An antibody Fv against a bacterial DUF2187 protein

The target was a DUF2187 domain-containing protein from bacteria, possibly one domain of a larger chain. The binder was an antibody Fv, with heavy (HC) and light (LC) chains each numbered sequentially.

Target sequence: MLYVGDLVKIIKIGNPNFGELGRVKELRSAVDDKWALVQTKDDEDYYRISELVMEQRHIPVEGVMEGEAL

Starting Fv: VH: QVQLVQSGAEVKKPGSSVKVSCKASGGSISNDIIGWVRQAPGQGLEWMGVINAANRYTDYPQRFQGRVTITADESTATAYMELRSLRSDDTAVYYCARFQVLSPSSYYFDYWGQGTLVTVSS VL: DIQMTQSPSSLSASVGDRVTITCRASDMSRHGLNWYQHKPGEAPKLLIYSNSRLYTGVPSRFSGSGSGTDFTLTINNLQPEDFATYYCQQLLSETISFGGGTKVEIK

Structure prediction before any mutation:
């Protein structure tokens, strides 16, 4: 399950950002797809949730978590 | 240390399918990416694809798209590779291996299964 | 058409020798180059990653060097257990590519 603010690693082979770390900025569900907007050091782009590995859970202080089940 | 234990050797006819299993002995595959690599007789190593066991993400080289399916079962800590429409040049030793991605420049296969010989002959 | 070309394809050497194996990529990659050792009847083993970094537990007589498209594996003071086939590997153009291998045989 990913939440906004989580630190993720991009594992899509062949992607320009393969192996880069990024922050989840948004989560979206489309008809058959779940997507995350991920901010890396150089850019931001959308990835399927399955193309991401959670590295560090963002735990907001007294906040409501938003997320998608993996 | 994780050990990857593969299913036994198989003899297959052309046109059939094979499904090789890869079990993480003494551990789980929930946080692992498992890759599959083969070696035909007298040839080098050839990548066939990867799976992230937790979310079932898969990635395959173009030449195997449509012929290979890689799956995983977290509850049994087992990954599977199925190769369909077998030909004689699919005779090879098939390996599973843990694929680690640390950064853009640091990624590798660190723990390997023992290999599974698949022989395709009439 | 992405290729990793290893040379030589085979070599003969004696215990104690220094051997050098080269790997040439057909194109540059920002991803690191790895070296694996493979013995008959055994699984491959990771030796070197990220061009020159020694994997945990690998003897220091193994070293990797190079950048761009040209890479080298060096084995100093060759030991009996080092007779094997060595493969380079890199992520190139959306694929994980292996070199053709270099077989190191006892003289």
């Amino acid at each position: 399950m990913l939440y906004v603010g989580d630190l993720v690693k991009i594992i899509k082979i062949g992607n320009p950002n393969f192996g880069e770390l990024g922050r989840v900025k948004e989560l979206r569900s489309a008809v058959d797809d779940k997507w995350a907007l991920v901010q890396t050091k150089d850019d931001e782009d959308y990835y399927r949730i399955s193309e991401l590995v959670m590295e560090q859970r963002h735990i907001p202080v007294e906040g409501v978590m938003e997320g998608e089940a993996l | 240390q994780v050990q990857l234990v593969q299913s036994g050797a198989e003899v297959k006819k052309p046109g059939s399918s094979v499904k090789v299993s890869c079990k993480a002995s003494g551990g789980s595959i929930s946080n692992d990416i498992i890759g599959w690599v083969r070696q035909a007789p007298g040839q080098g190593l050839e990548w066939m694809g990867v799976i992230n066991a937790a979310n079932r993400y898969t990635d395959y080289p173009q030449r195997f798209q449509g012929r290979v399916t890689i799956t995983a079962d977290e509850s049994t800590a087992t990954a599977y590779m199925e190769l369909r429409s077998l030909r004689s040049d699919d005779t090879a030793v098939y390996y599973c291996a843990r694929f680690q991605v640390l950064s853009p420049s640091s990624y590798y296969f660190d723990y390997w299964g023992q290999g599974t010989l698949v022989t395709v002959s009439s | 058409d992405i290729q990793m070309t290893q040379s030589p394809s085979s070599l003969s050497a004696s215990v104690g020798d220094r051997v050098t194996i080269t790997c040439r990529a057909s194109d540059m990659s920002r991803h690191g180059l790895n070296w694996y050792q493979h013995k008959p009847g055994e699984a491959p083993k990771l030796l070197i990653y990220s061009n020159s970094r020694l994997y945990t537990g690998v003897p220091s007589r193994f070293s990797g060097s190079g950048s761009g498209t040209d890479f080298t594996l060096t084995i100093n003071n060759l030991q009996p257990e080092d007779f094997a086939t060595y493969y380079c590997q890199q992520l190139l153009s959306e694929t994980i590519s292996f070199g053709g291998g270099t077989k190191v045989e006892i003289k």

The site centred on a loop running from I11 to F18, flanked by strand residues K9, G19 and E20, with S50 and E51 in a nearby helix. Residues marked HC or LC belong to the binder, and all others to the target. Structures and outcomes alike were computed, not measured. Each step was compared with the best design so far, called the reference.

The first step, HC I33->L, raised predicted affinity and became the reference. Both side chains rested against I11 from the first heavy-chain loop. Leucine branches farther from the backbone and may have fitted more comfortably, but the unchanged contact did not explain the gain.

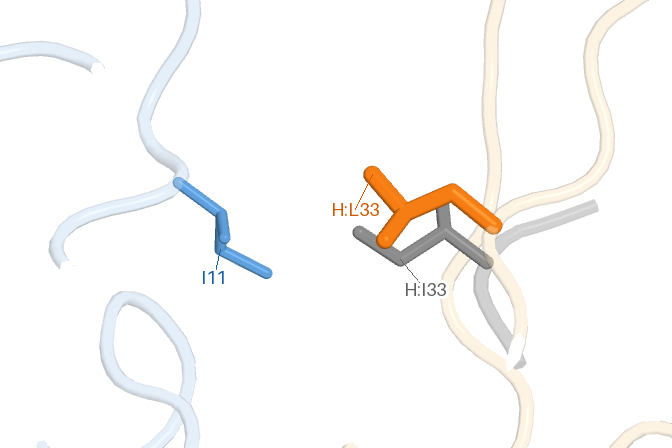
HC I33->L beside target I11, with the old side chain gray, the new one orange and target residues blue. Only one of the repeated predictions is pictured each time, with dashes for its possible hydrogen bonds; a bond that most other predictions lack is treated as absent in the text.

When HC P104->L was introduced, predicted binding declined, and proline was kept. In the third heavy-chain loop, proline had lain against G19 and E20. Leucine still touched E20 and made a backbone hydrogen bond with G19, while LC R30 gained a bond to N17. Proline's hold on the loop's shape may have been worth more than these additions.

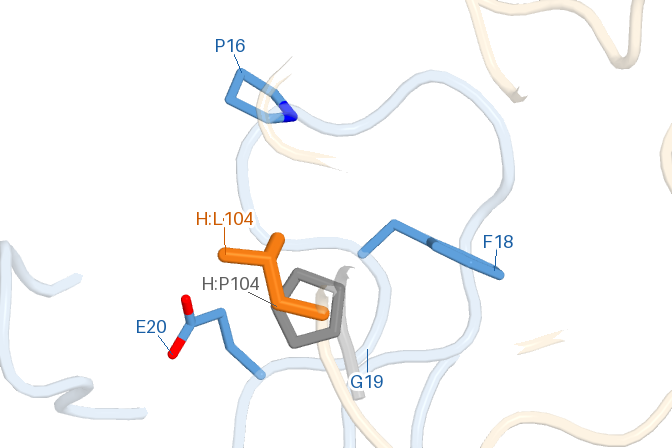
HC P104->L with target P16, F18, G19 and E20.

The binder was next altered by HC F99->D. Its modelled grip loosened greatly, and the mutation was dropped. Phenylalanine had only grazed I13 and F18, yet the aspartate variant could not be placed reliably on the target. The ring may have supported its own loop, and a charge would be poorly accommodated beside these nonpolar residues.

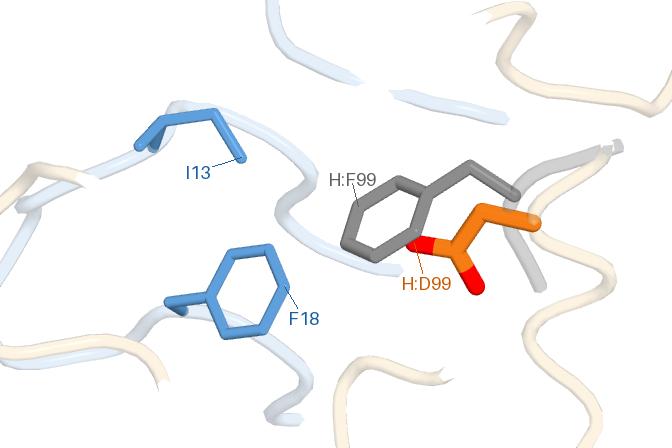
HC F99->D near target I13 and F18, with the variant laid onto the reference pose.

For LC E94->R, predicted affinity fell sharply, and the reference stood. Glutamate in the third light-chain loop had sat against G14, whereas arginine left the binding arrangement uncertain. Either the longer side chain or the reversed charge could have been unwelcome so near the target loop.

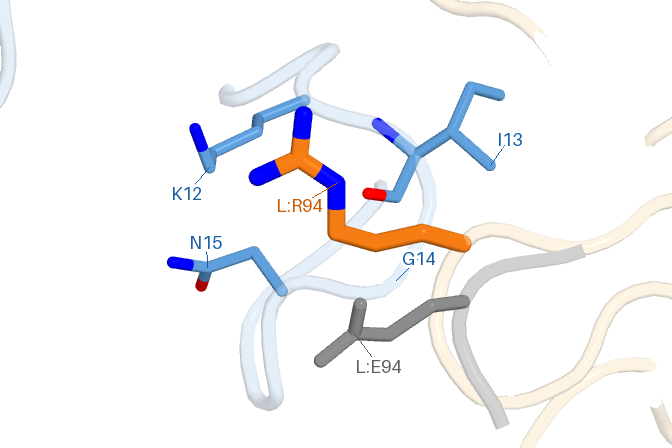
LC E94->R near target K12, I13, G14 and N15, with the variant laid onto the reference pose.

With LC S93->G and LC E94->D introduced together, predicted binding improved, and both were carried forward. Serine had made no lasting contact, and glycine now brushed G14. Aspartate kept the negative charge but traded glutamate's packing on G14 for a light touch on I13 and G14. Smaller residues may have let the loops settle together, though neither mutation could be credited alone.

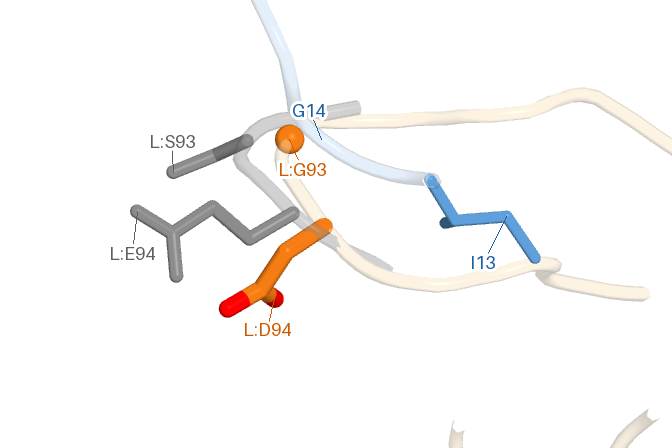
LC S93->G and LC E94->D with target I13 and G14.

The pair HC L33->A and HC Y57->M greatly weakened the modelled grip and was discarded. Leucine had covered I11. Tyrosine, in the second heavy-chain loop, had packed against I11, K12 and S50 and hydrogen-bonded to the backbone of I11 and I13. No dependable arrangement emerged for the variant. Losing nonpolar bulk and the tyrosine hydroxyl together plausibly undermined this side of the interface.

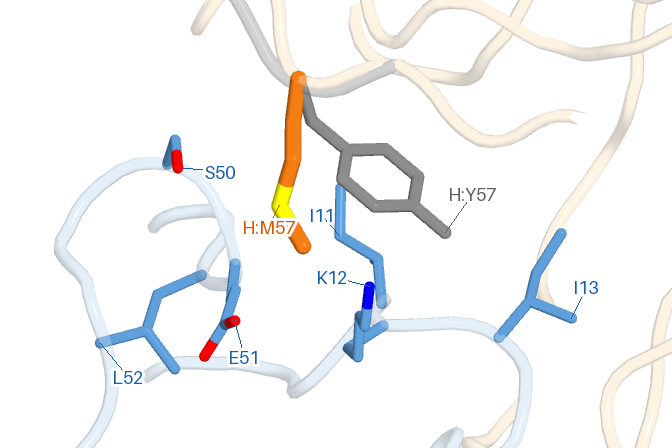
HC Y57->M near target I11, K12, I13 and S50 to L52, with the variant laid onto the reference pose.

The step combining HC P104->V and LC H31->F lowered predicted affinity, so neither was kept. Valine retained proline's contacts with G19 and E20, phenylalanine retained histidine's with F18, and HC L102 gained a backbone bond to K9. The contacts did not account for the decline, although a second setback on replacing proline was consistent with a role in shaping the loop.

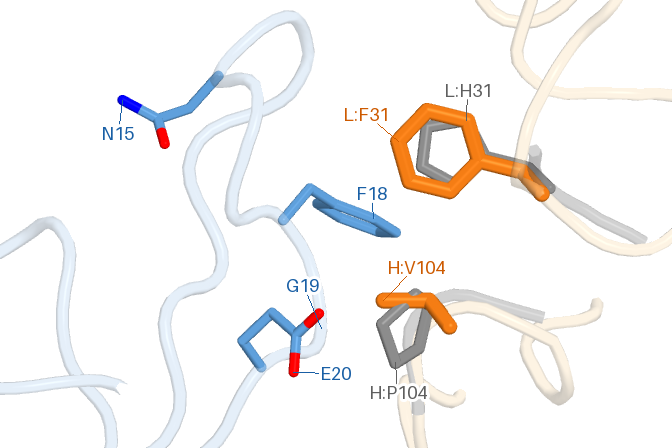
HC P104->V and LC H31->F with target N15, F18, G19 and E20.

When HC N52->Y entered the reference, predicted binding improved, and the mutation stayed. Asparagine had touched I11, and the larger ring reached V53 as well. Covering these aliphatic side chains with an aromatic face apparently outweighed the loss of packing between HC V101 and K9.

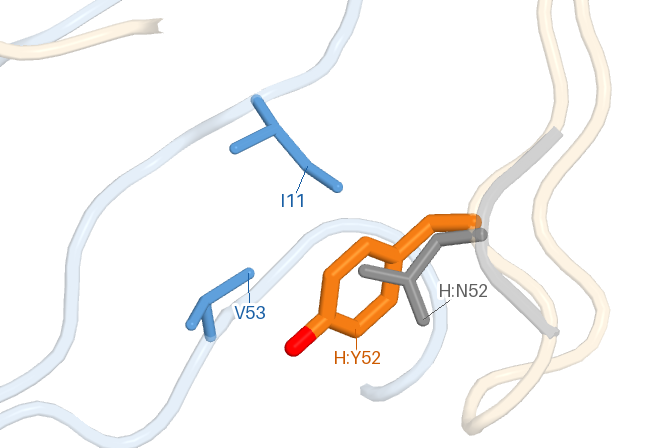
HC N52->Y with target I11 and V53.

The binder then received HC T58->I, HC V101->F and HC Y107->N. Its modelled grip tightened, making this the new reference. HC position 58 made no persistent contact with either residue, and asparagine at 107 stayed against F18 as tyrosine had. Phenylalanine at 101 kept valine's backbone bond to K9 and extended its packing from F18 to K9, I11 and V53.

Elsewhere, HC L33 reached F18, HC L102 bonded to K9 through its backbone, and LC R30 formed a salt bridge with D42. HC D59 lost its salt bridge with K12 and its packing on I13. Broader nonpolar coverage was a plausible source of the gain, but the mutations were not separated.

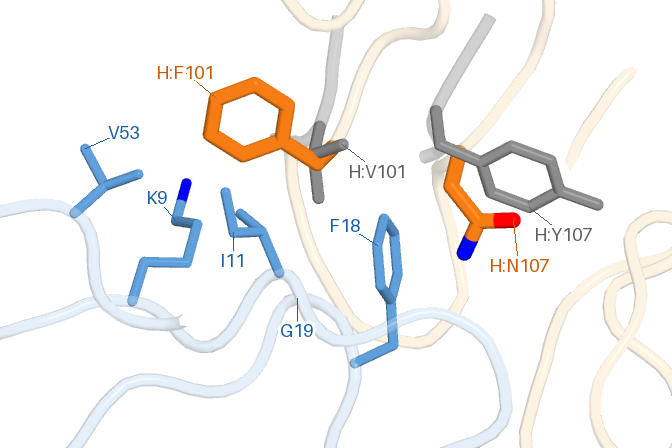
HC V101->F and HC Y107->N with target K9, I11, F18, G19 and V53.

For HC D32->Y, HC N55->T and LC R30->K, predicted affinity was about level, and the reference remained. HC position 32 made no regular contact before or after. Threonine kept asparagine's packing and backbone-directed hydrogen bond at S50 but lost the bond to L52. Lysine still touched P16 but gave up arginine's bond to N17, its salt bridge with D42 and its closeness to the like-charged K41. HC Y57 gained packing on I13 as HC L33 lost I11. These gains and losses may have cancelled.

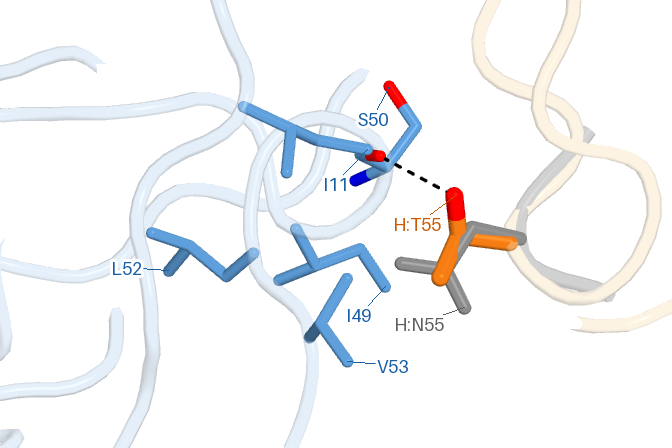
HC N55->T with target I11, I49, S50, L52 and V53.

When HC N55->T, LC R30->K and LC R53->K were introduced, predicted binding held steady, and none was adopted. Threonine again bonded to S50 but not L52, with the same shifts at HC Y57 and HC L33. Lysine at LC 30 kept both P16 and N17 this time. LC position 53, in the second light-chain loop, made no consistent target contact with either side chain.

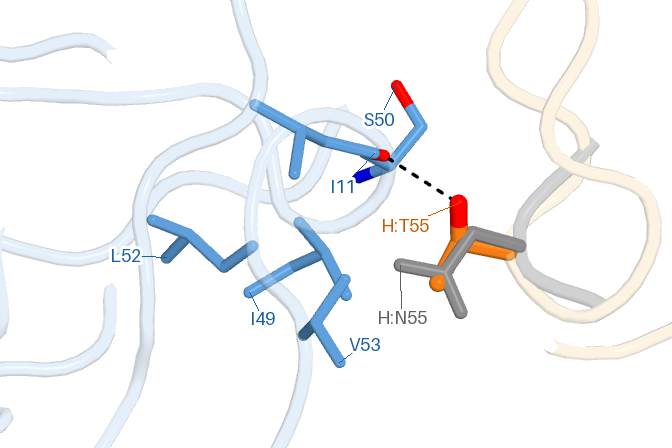
HC N55->T among target I11, I49, S50, L52 and V53.

The third heavy-chain loop was altered by HC F101->M, HC L102->Q and HC S103->G. The modelled grip became much looser, and the set was rejected. Methionine kept the contacts with K9, I11 and F18 but missed V53. Glutamine lost leucine's backbone bond to K9, and glycine, like serine, only skimmed F18 and G19. HC L33 also left I11 and HC P104 left G19, though LC L91 gained I13. A more flexible loop without its aromatic ring may have seated less well.

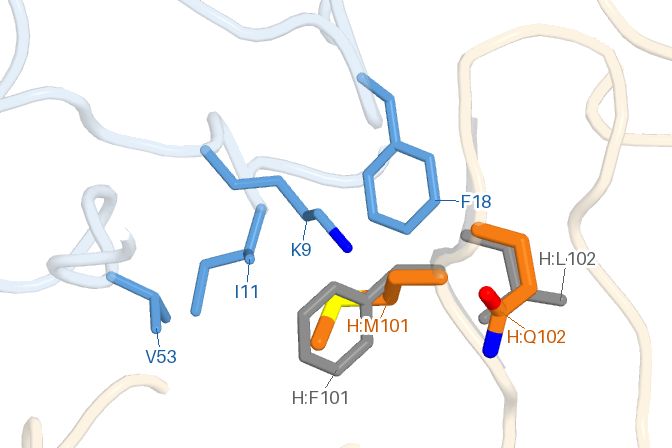
HC F101->M and HC L102->Q with target K9, I11, F18 and V53.

The pair LC R30->K and LC R53->K left predicted affinity essentially unchanged and was not carried forward. LC position 53 again had no settled contact, and lysine at LC 30 retained only P16. Arginine's links to N17 and D42 therefore seemed to bring little net benefit, perhaps because repulsion from K41 offset them.

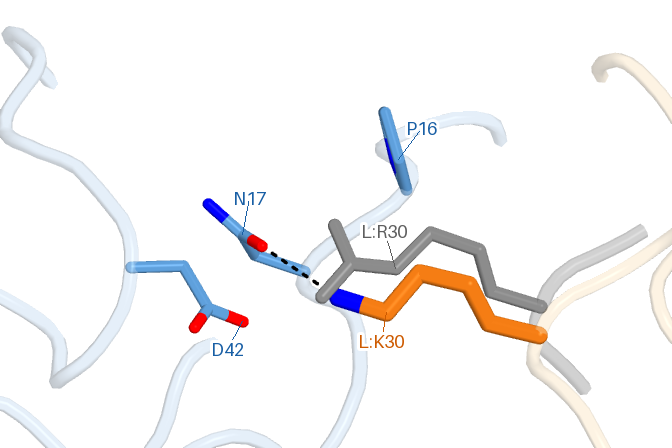
LC R30->K with target P16, N17 and D42.

When HC F101->D was introduced alone, predicted binding declined steeply, and phenylalanine was retained. Aspartate kept the backbone bond to K9 and the contact with F18, but lost the packing on K9, I11 and V53. HC L102 also lost its bond to K9. New contacts of HC F99 and LC L91 with I13, and a salt bridge from LC R30 to E20, did not compensate. Even with a lysine nearby, this patch appeared to need nonpolar coverage more than a negative charge.

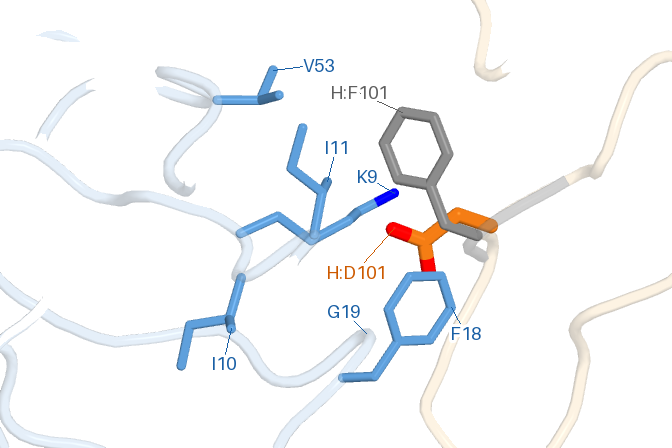
HC F101->D with target K9, I10, I11, F18, G19 and V53.

The binder was altered by HC N55->H, HC D59->N and LC D94->T. Its modelled grip weakened greatly, and the reference was kept. Histidine still lay against S50 but bonded to neither the S50 nor the L52 backbone. Asparagine at HC 59 packed on I13, which aspartate had only grazed, while threonine at LC 94 kept the faint contact with I13 and G14. HC Y57 and LC L91 gained packing on I13, and HC L33 lost I11. The missing S50 bond or the removal of two negative charges could have been responsible.

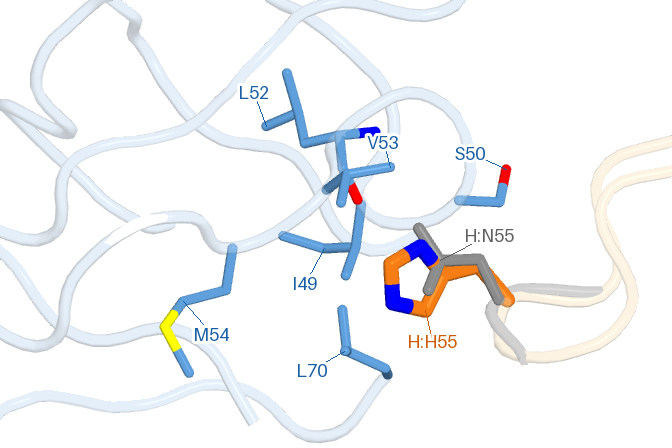
HC N55->H with target I49, S50, L52, V53, M54 and L70.

For HC N55->T with LC R30->K, predicted affinity stayed about the same, and the reference was unchanged. Threonine held S50 without L52, and lysine held P16 and N17 without D42. HC Y57 again gained I13 while HC L33 lost I11. The repeated result suggested that the L52 bond and the D42 salt bridge were dispensable in this combination.

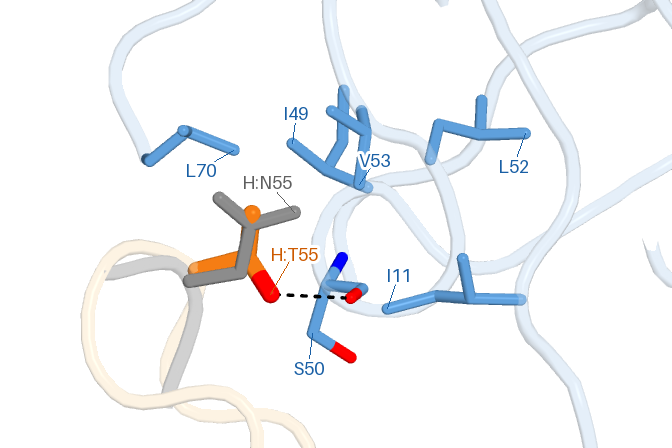
HC N55->T surrounded by target I11, I49, S50, L52, V53 and L70.

The best design carried HC I33->L, N52->Y, T58->I, V101->F and Y107->N, together with LC S93->G and E94->D. It was predicted to bind far better than the starting Fv, and its interface was modelled with confidence.

Final Fv: VH: QVQLVQSGAEVKKPGSSVKVSCKASGGSISNDLIGWVRQAPGQGLEWMGVIYAANRYIDYPQRFQGRVTITADESTATAYMELRSLRSDDTAVYYCARFQFLSPSSNYFDYWGQGTLVTVSS VL: DIQMTQSPSSLSASVGDRVTITCRASDMSRHGLNWYQHKPGEAPKLLIYSNSRLYTGVPSRFSGSGSGTDFTLTINNLQPEDFATYYCQQLLGDTISFGGGTKVEIK

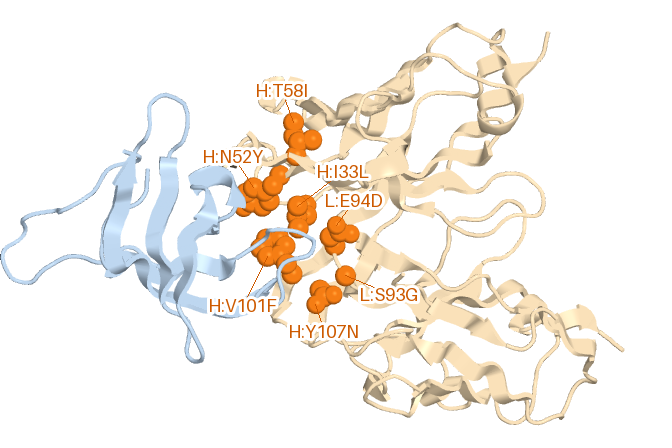
The final complex, with the target pale blue, the binder pale orange and side chains that differ from the start shown as orange spheres.

The predictions favored broad nonpolar coverage of I11, F18 and V53, supplied by leucine at HC 33 and aromatic rings at HC 52, 99 and 101. HC W47, HC V50 and LC I96 covered I13, while HC N107, LC H31 and LC L91 surrounded F18. The favored polar contacts largely involved backbone: HC Y57 bonded to that of I13, asparagine or threonine at HC 55 to that of S50, and the main chain of HC 101 and 102 to K9. Proline was preferred at HC 104, as was a glycine and aspartate pair at LC 93 and 94, while LC 30 accepted either arginine or lysine.

The predictions argued against aspartate at HC 99 or 101, arginine at LC 94 and leucine at HC 104. On the weaker evidence of combined mutations, they also discouraged shrinking HC 33 while removing the HC 57 ring, making HC 101 to 103 more flexible, and placing histidine at HC 55 while neutralizing HC 59 and LC 94.